# A nanobody against an RCK domain protein

A leucine in a loop of the target lay at the centre of this site, with a proline-rich stretch on one side and strand residues on the other. The target was an RCK N-terminal domain-containing protein from Burkholderiales. Every structure and change in binding described here was computed, not measured.

Target sequence: MSQKLARIGEKKKRDEAPPPPAPILIAGSGRYGQVVGRMLRANGLEATLLDQDAEAIEGLRRFGWTVHYGDATRLDLLKTAGAAKALILVIAVDDIGQSVDIAELAREHFPQLTVVARARNVQHYYQLHALGVRHIERETFESALMSARSVLELTGIEPHAARRQAMRFRRHNIEVLEQMVPLQGDENALVAAAKLGRQQFEQQMAAERDAEESHRRARHAGWDKQDAERSS

Starting nanobody: QVQLQESGGGLVQAGGSLRLSCAASGSTSEIIWMGWYRQAPGKQRELLASILAGGGANYADSVKDRFTISRDNAKNTVYLQINSLKPEDTAVYYCNSMVLERGGFVEDYWGQGTQVTVSS

In silico complex, binder last:
């Protein structure tokens, strides 16, 4: 009761009072972090952006972002930026070492945080995974997957089918990454597992493509008839 | 405004188990996080476990082998299963929720607590 009333009353009576801590904290305000923040804001979630580039921070502040100047690899600055009260930390910094350091601080000092992180490559993925981060997006892989989906569509694959194929590829790739977690530190085992995974996926996709093409043609004909009747 | 009601506490022998419940009412559609805390006499309140509306649970190291948080969205209720209880687990257990407010920020709400007493 009193906490809510004090918060509401203070904000209305003091229009210039600082906003409450945002539920989302984004470490790194480069293009990756800004895209994340913009999509969240468009969906009614506020985020605090953290960056050590003073000019970038000044510009973001002018566009109405809640920003904190500081090195996110420092515990005291994470606390000042609201990490103790945040729910989700997005690690969006470019530097792999800083990314890993921030993840380690979050794991050790902010047990309420769920971490979402960009990964620059597969090795960075495993470093974050070893620290308990489970929401990791490899930026190059995800972009390449979108490009491949576009090529499938342009060459005549039906858009929903192209999306399904992209999602199957993504799922299989993640399964292989998970199989390789206990193999970290054994490069020969990692290469062998990756090669086998590629071969198995190619065989599986070929078999599923034949079965899906037959099923898709039958479903497509039915969908076309259904759509024409509804449009009438 | 959200109101939280804890239940399921009580007296239990060491080695036993309890299932705590936290039922939310009011403007519950905007709850995005719920957590369980405990506070023993003379000690600071400590976070034990939490869960986001979309899933994803977090646990304090001291309890992650014995406690499990879960959620029933249909009932707006969060549960804490507490197993292998020790006398040191004796405390008042509190539920907290974080509610997304208009403007994209959150506000937290607390329950009144449920007592857990573990006899040796």
């Amino acid at each position: 009761m009193s906490q809510k009333l004090a918060r509401i009353g203070e904000k209305k009576k003091r229009d210039e009072a600082p906003p409450p801590p945002a539920p989302i904290l984004i470490a790194g305000s480069g293009r990756y972090g800004q895209v994340v923040g913009r999509m969240l804001r468009a969906n009614g979630l506020e985020a605090t952006l953290l960056d050590q580039d003073a000019e970038a921070i000044e510009g973001l502040r002018r566009f109405g972002w809640t920003v904190h100047y500081g090195d996110a690899t420092r515990l005291d600055l994470l606390k000042t930026a609201g990490a103790a009260k945040a729910l989700i930390l997005v690690i969006a910094v470019d530097d792999i070492g800083q990314s890993v350091d921030i993840a380690e601080l979050a794991r050790e000092h902010f047990p309420q945080l769920t971490v979402v992180a960009r990964a620059r490559n597969v090795q960075h993925y495993y470093q974050l995974h070893a620290l308990g981060v489970r929401h990791i997006e490899r930026e190059t892989f995800e972009s390449a997957l979108m490009s491949a989906r576009s090529v499938l569509e342009l060459t005549g694959i039906e858009p929903h089918a192209a999306r399904r194929q992209a999602m199957r590829f993504r799922r299989h790739n993640i399964e292989v990454l998970e199989q390789m977690v206990p193999l970290q530190g054994d490069e020969n085992a990692l290469v062998a597992a990756a090669k086998l995974g590629r071969q198995q996926f190619e065989q599986q996709m070929a078999a599923e493509r034949d079965a899906e093409e037959s099923h898709r043609r039958a479903r497509h004909a039915g969908w076309d008839k259904q759509d024409a009747e509804r449009s009438s | 405004q959200v109101q939280l009601q804890e239940s399921g506490g009580g007296l239990v022998q060491a080695g036993g188990s309890l299932r705590l419940s936290c039922a939310a009412s009011g403007s519950t559609s905007e709850i995005i996080w719920m957590g369980w805390y405990r506070q023993a006499p003379g000690k600071q309140r400590e976070l034990l476990a939490s869960i986001l509306a979309g899933g994803g649970a977090n646990y304090a190291d001291s309890v992650k082998d014995r406690f499990t948080i879960s959620r029933d969205n249909a009932k707006n209720t969060v549960y804490l299963q507490i197993n292998s209880l020790k006398p040191e687990d004796t405390a008042v257990y509190y539920c907290n929720s974080m509610v997304l407010e208009r403007g994209g920020f959150v506000e937290d709400y607390w329950g009144q607590g449920t007592q857990v007493t573990v006899s040796s």

Numbering runs sequentially along each chain, not by an antibody scheme. At the start, binder I32, W33 and M98 gathered around that leucine, target L87. CDR3 lay along target P20 to P23, L45 and E46, while CDR2 met I88 and T114. Every swap below was made in the binder.

## CDR3 and CDR1

E107Y replaced a CDR3 glutamate that had no steady partner on the target. Following this swap, the nanobody was predicted to bind less tightly, and the starting design remained the current lead. The variant could not be placed reliably, so no contact explained the loss.

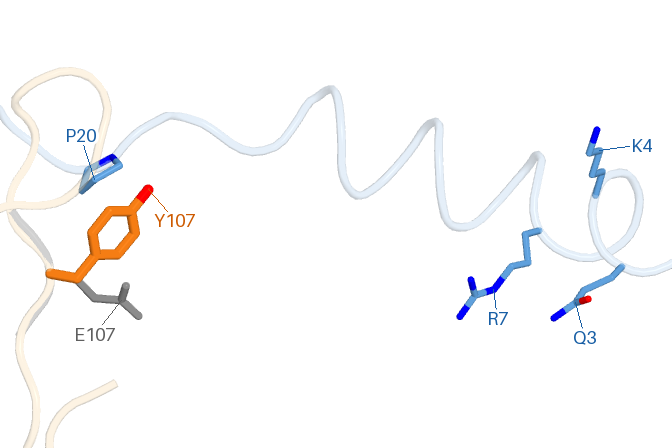
E107Y is shown with target Q3, K4, R7 and P20, the old side chain in gray, the new in orange and the target in blue. In every panel, a dashed line is a polar contact in that particular model; the text goes by what most predictions agree on, which may be fewer bonds.

W33N/F105Y changed a CDR1 tryptophan resting on target L87 and a CDR3 phenylalanine lying against target P20, P21, A22 and E46. Predicted engagement intensified, and the variant became the current lead. Binder N33 still met L87, now joined by binder L52, while Y105 kept the old ring's partners and reached target P19. Tyrosine stacks well on prolines, which may have helped, but the two swaps were not separated.

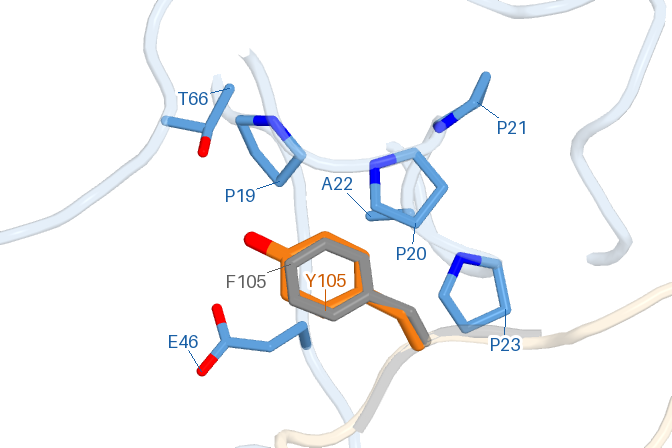
F105Y is shown with target P19 to P23, E46 and T66.

## The edges of the site

G56V added a side chain at a CDR2 position with no lasting target contact. Computed binding was stronger than the current lead's, and the swap was carried forward. The valine only grazed target T114 and H135, and binder L47 lost touch with target P111. A little added cover on the strands, or a stiffer CDR2, may account for the gain.

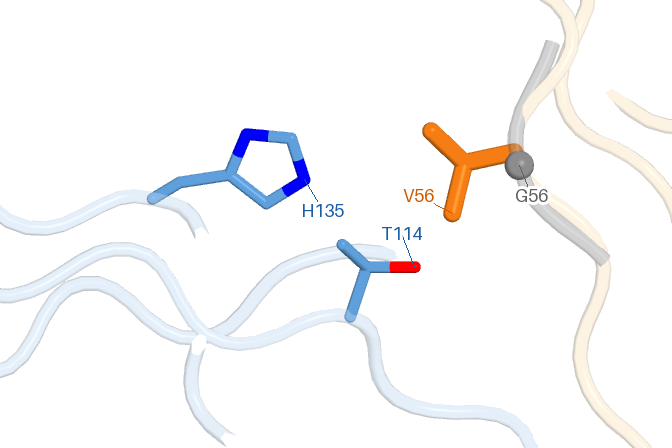
G56V is shown with target T114 and H135.

V56T/D108E exchanged that lightly engaged valine and a CDR3 aspartate with no regular partner. Neither the variant nor the current lead was predicted to be the better binder, so the lead stood. T56 brushed the same residues as valine, and the longer E108 formed a salt bridge with target K85. Either an exposed ion pair was worth little here, or the more polar threonine offset it.

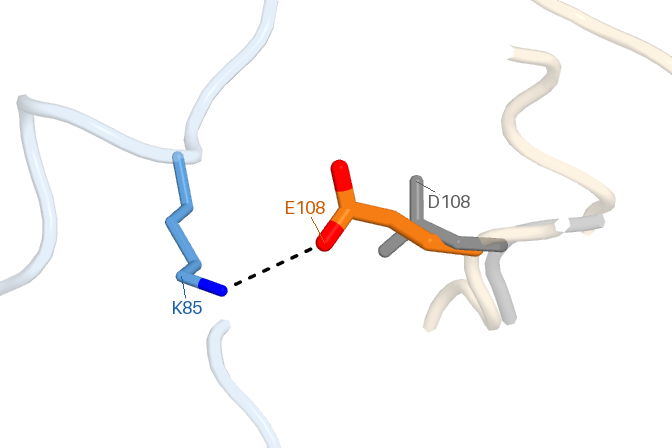
D108E is shown with target K85.

## Along the proline-rich stretch

Y105N removed the ring that lay against target P19 to A22 and E46. With this swap, the nanobody was expected to bind far less tightly, and it was set aside. Asparagine made only glancing contact with E46, the binder shifted, and the backbone hydrogen bond between binder G104 and target E46 disappeared. The ring probably both covered the prolines and held the neighbouring backbone in register.

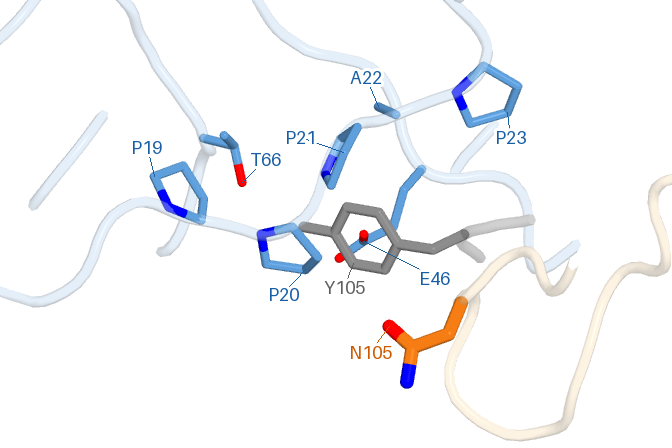
Y105N is shown with target P19 to P23, E46 and T66.

I32L/V106L/D108E altered the isoleucine on target L87, the valine on target P23 and the unpaired aspartate. Modelled engagement grew stronger, and all three swaps entered the current lead. L32 stayed on L87, E108 paired with target K85, and binder L47 regained target P111. L106 spread across target P21, A22, P23 and L87, and its backbone hydrogen-bonded to that of P21. This longer side chain plausibly joined two nonpolar patches, though its share of the gain was not isolated.

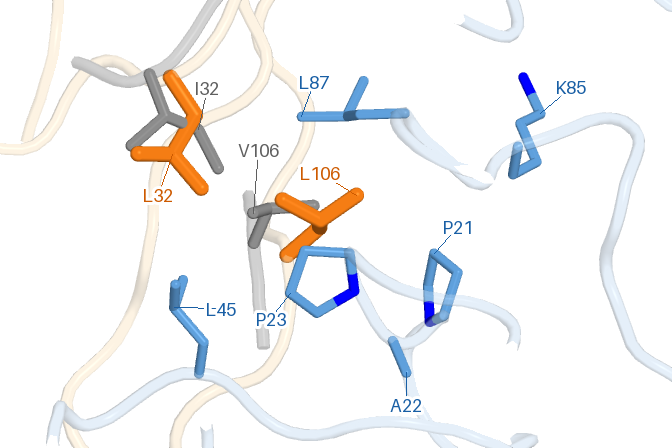
V106L and I32L are shown with target P21 to P23, L45, K85 and L87.

Y105F/E108A took the hydroxyl from the ring on target P20 to A22 and E46, and removed the carboxylate paired with target K85. Predicted binding was far weaker than that of the current lead, which was retained. No dependable pose emerged, leaving it unclear which loss mattered more.

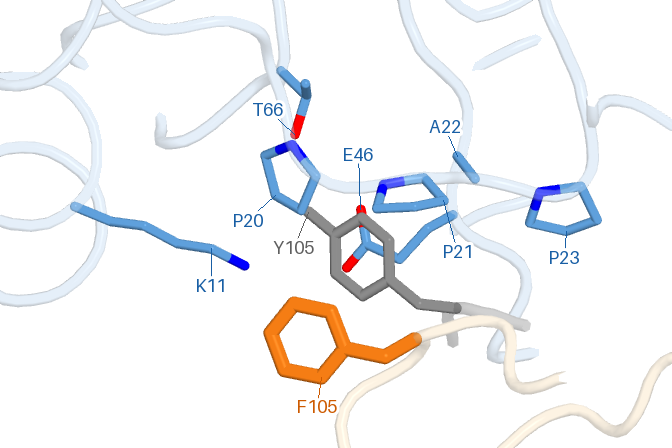
Y105F is shown with target K11, P20 to P23, E46 and T66.

Y105R/L106W replaced both residues covering target P20 to P23. Of the two designs, the current lead was the better predicted binder. R105 found no steady partner, and W106 kept only P23, losing the backbone bond to P21; binder L32 also came to rest on P23. Arginine probably matched the prolines poorly, and tryptophan may have been too bulky to let the backbones meet.

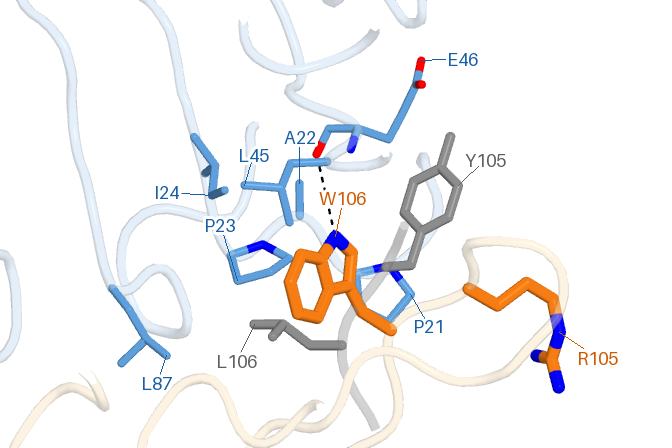
L106W and Y105R are shown with target P21 to I24, L45, E46 and L87.

## CDR2 and the glycines of CDR3

L52W/G103K enlarged a CDR2 leucine seated on target L87, I88 and T114, and a CDR3 glycine that skimmed target E46. After these swaps, the nanobody was predicted to bind much less tightly, and neither was kept. Its position on the target was uncertain, so crowding by tryptophan was only a possible cause.

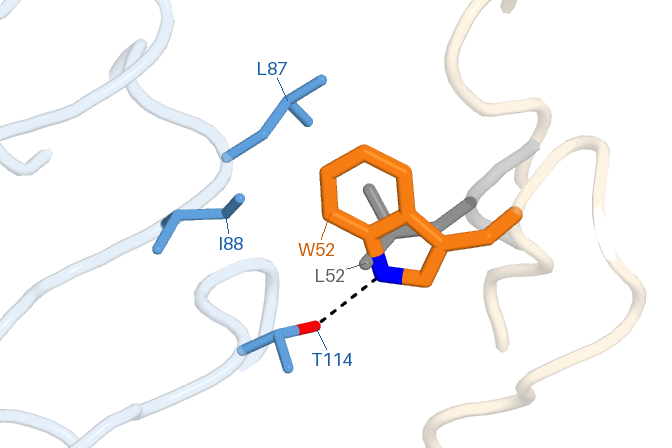
L52W is shown with target L87, I88 and T114.

L32Q/V56Y/G104L changed the leucine on target L87, the valine near target T114 and H135, and the glycine bonded to the backbone of target E46. Computed engagement faded sharply, leaving the current lead in place. Y56 lay more fully on T114 and H135, but Q32 scarcely reached L87, and L104 lost the backbone bond, merely brushing P21 to P23 and E46. Binder N58 also let go of target Q112, and binder L100 of target L45. Any benefit at position 56 was apparently outweighed by these losses.

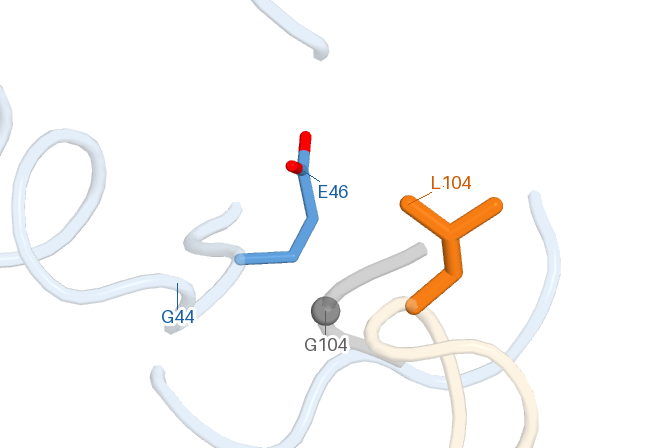
G104L is shown with target G44 and E46.

N33Q/G104K/E108D altered the asparagine on target L87, the same glycine and the glutamate paired with target K85. Modelled binding fell far below the current lead's, and the variant was dropped. Q33 still met L87, but K104 leaned on target E46 without the backbone bond, and the shorter D108 lost K85. Binder L32 and L100 picked up target P23, while L100 left target L45, L47 left target P111, and N58 lost its bond to the backbone of target Q112. Glycine may permit a turn at 104 that larger residues strain, although it was never changed alone.

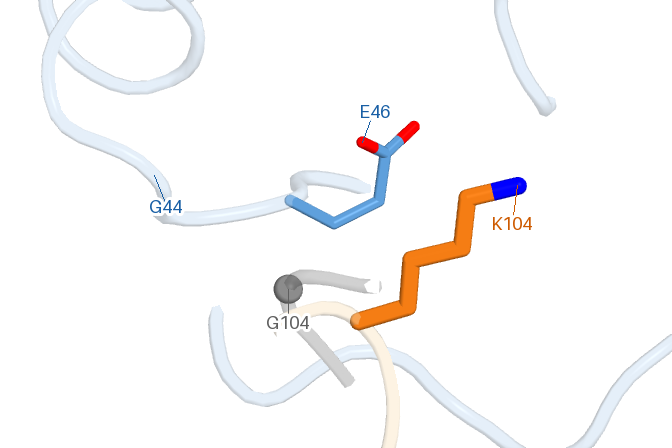
G104K is shown with target G44 and E46.

S50L replaced a small CDR2 serine that only just reached target Q112. The current lead was by far the better predicted binder and was kept. The variant had no trustworthy pose to explain this, though leucine may simply have lacked room.

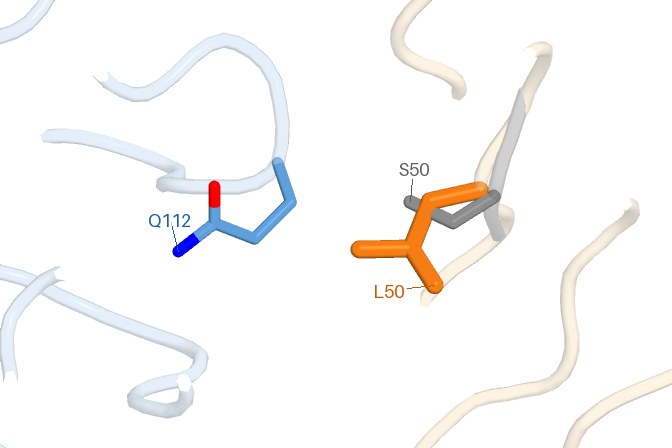
S50L is shown with target Q112, the variant laid onto the earlier design's pose.

## Around target L87 and the prolines

L32Y/Y105N changed the leucine on target L87 and the tyrosine on target P20 to A22 and E46. Following these swaps, the nanobody was expected to bind far less tightly, and both were discarded. No reliable arrangement was found. Y105N alone had been very costly in an earlier lead, so this result said little about tyrosine at 32.

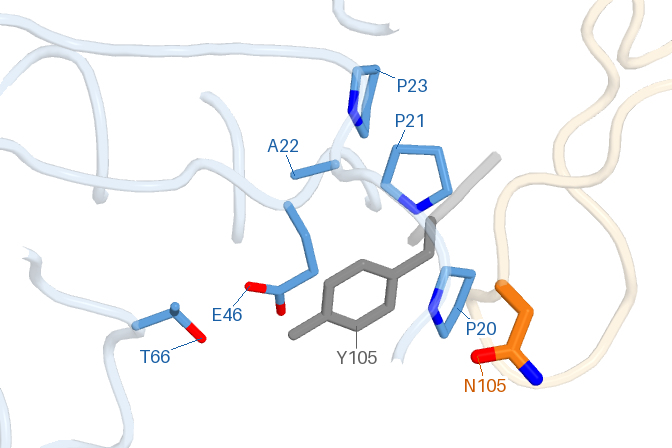
Y105N is shown with target P20 to P23, E46 and T66, the variant laid onto the earlier design's pose.

L106P replaced the leucine that spanned target P21 to P23 and L87 and bonded to the P21 backbone. Predicted engagement weakened, and the current lead stood. Proline kept only P23, which binder L32 now touched too. Proline has no backbone NH to donate and a shorter reach than leucine, which probably explained both the missing bond and the smaller footprint.

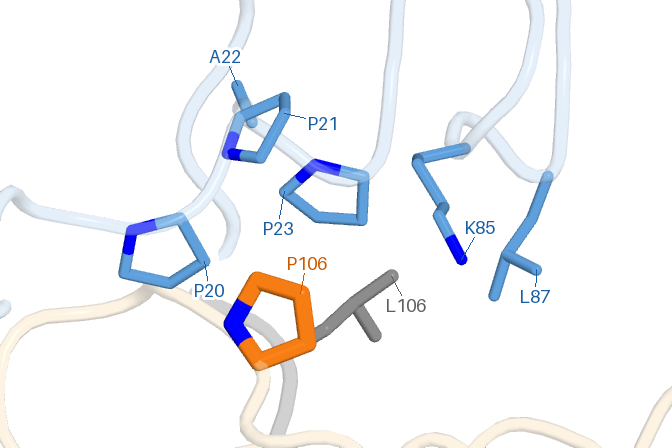
L106P is shown with target P20 to P23, K85 and L87.

Y105V put a small branched side chain in place of the ring on target P20 to A22 and E46. Computed binding was far weaker than the current lead's, and the swap was not kept. Valine held no steady contact, although binder L32 gained target P23. Nonpolar character alone seemed insufficient without the reach and flat face of a ring.

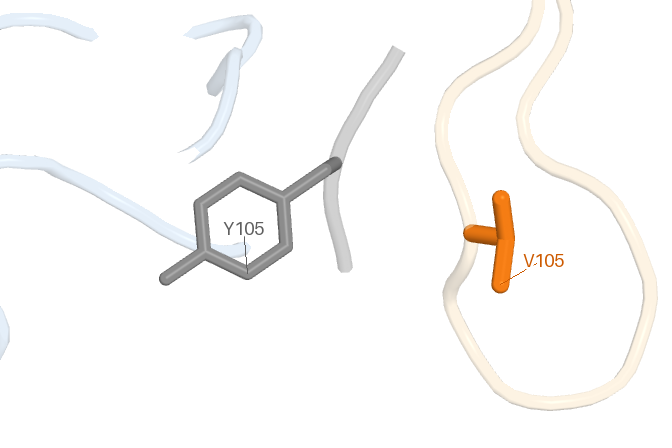
Y105V is shown with the old binder laid onto the new pose and no target residues drawn.

## Opposite target Q112 and E46

S50D/G104I changed the serine bordering target Q112 and the glycine bonded to the target E46 backbone. Of the two designs, the predictions strongly preferred the current lead. The variant could not be placed with confidence, so a partly buried charge at 50 and a strained turn at 104 remained conjectures.

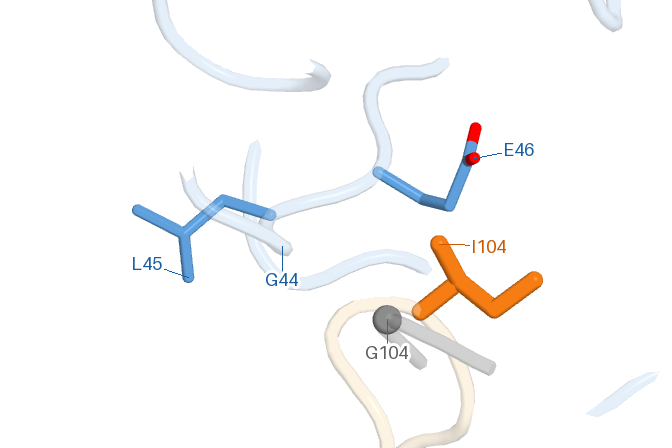
G104I is shown with target G44, L45 and E46, the variant laid onto the earlier design's pose.

## The whole interface

The best design overall carried I32L/W33N/G56V/F105Y/V106L/D108E. It was predicted to bind far better than the start, with a confidently modelled interface.

Final nanobody: QVQLQESGGGLVQAGGSLRLSCAASGSTSEILNMGWYRQAPGKQRELLASILAGGVANYADSVKDRFTISRDNAKNTVYLQINSLKPEDTAVYYCNSMVLERGGYLEEYWGQGTQVTVSS

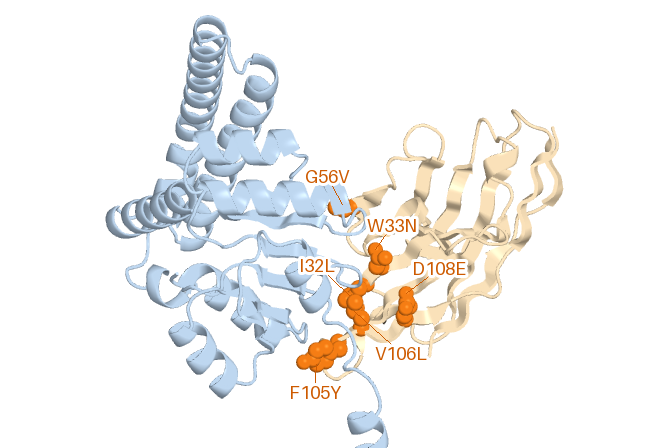
The final complex is shown with the target in pale blue, the binder in pale orange and the side chains that differ from the start as orange spheres.

For this target, the predictions favored a CDR3 that combined backbone pairing with nonpolar cover. That meant glycine at 104 bonded to target E46, tyrosine at 105 against the prolines, and leucine at 106 bonded to target P21 and reaching L87. Binder L32, N33, L52 and M98 surrounded L87, while L100 covered target L45, framework L47 met target P111 and Q112, and N58 hydrogen-bonded to target Q112 and T114. At the edges, valine was preferred to glycine at 56, and glutamate at 108 reached target K85, though the worth of that salt bridge alone was not established.

The predictions argued against small side chains at 105, proline at 106, leucine at 50 and tyrosine at 107. Less directly, since other swaps came with them, they also disfavored replacing G104, arginine at 105 and tryptophan at 52 or 106. Every modelled pose that gave up either CDR3 backbone bond came with weaker predicted binding, whatever contacts it added elsewhere.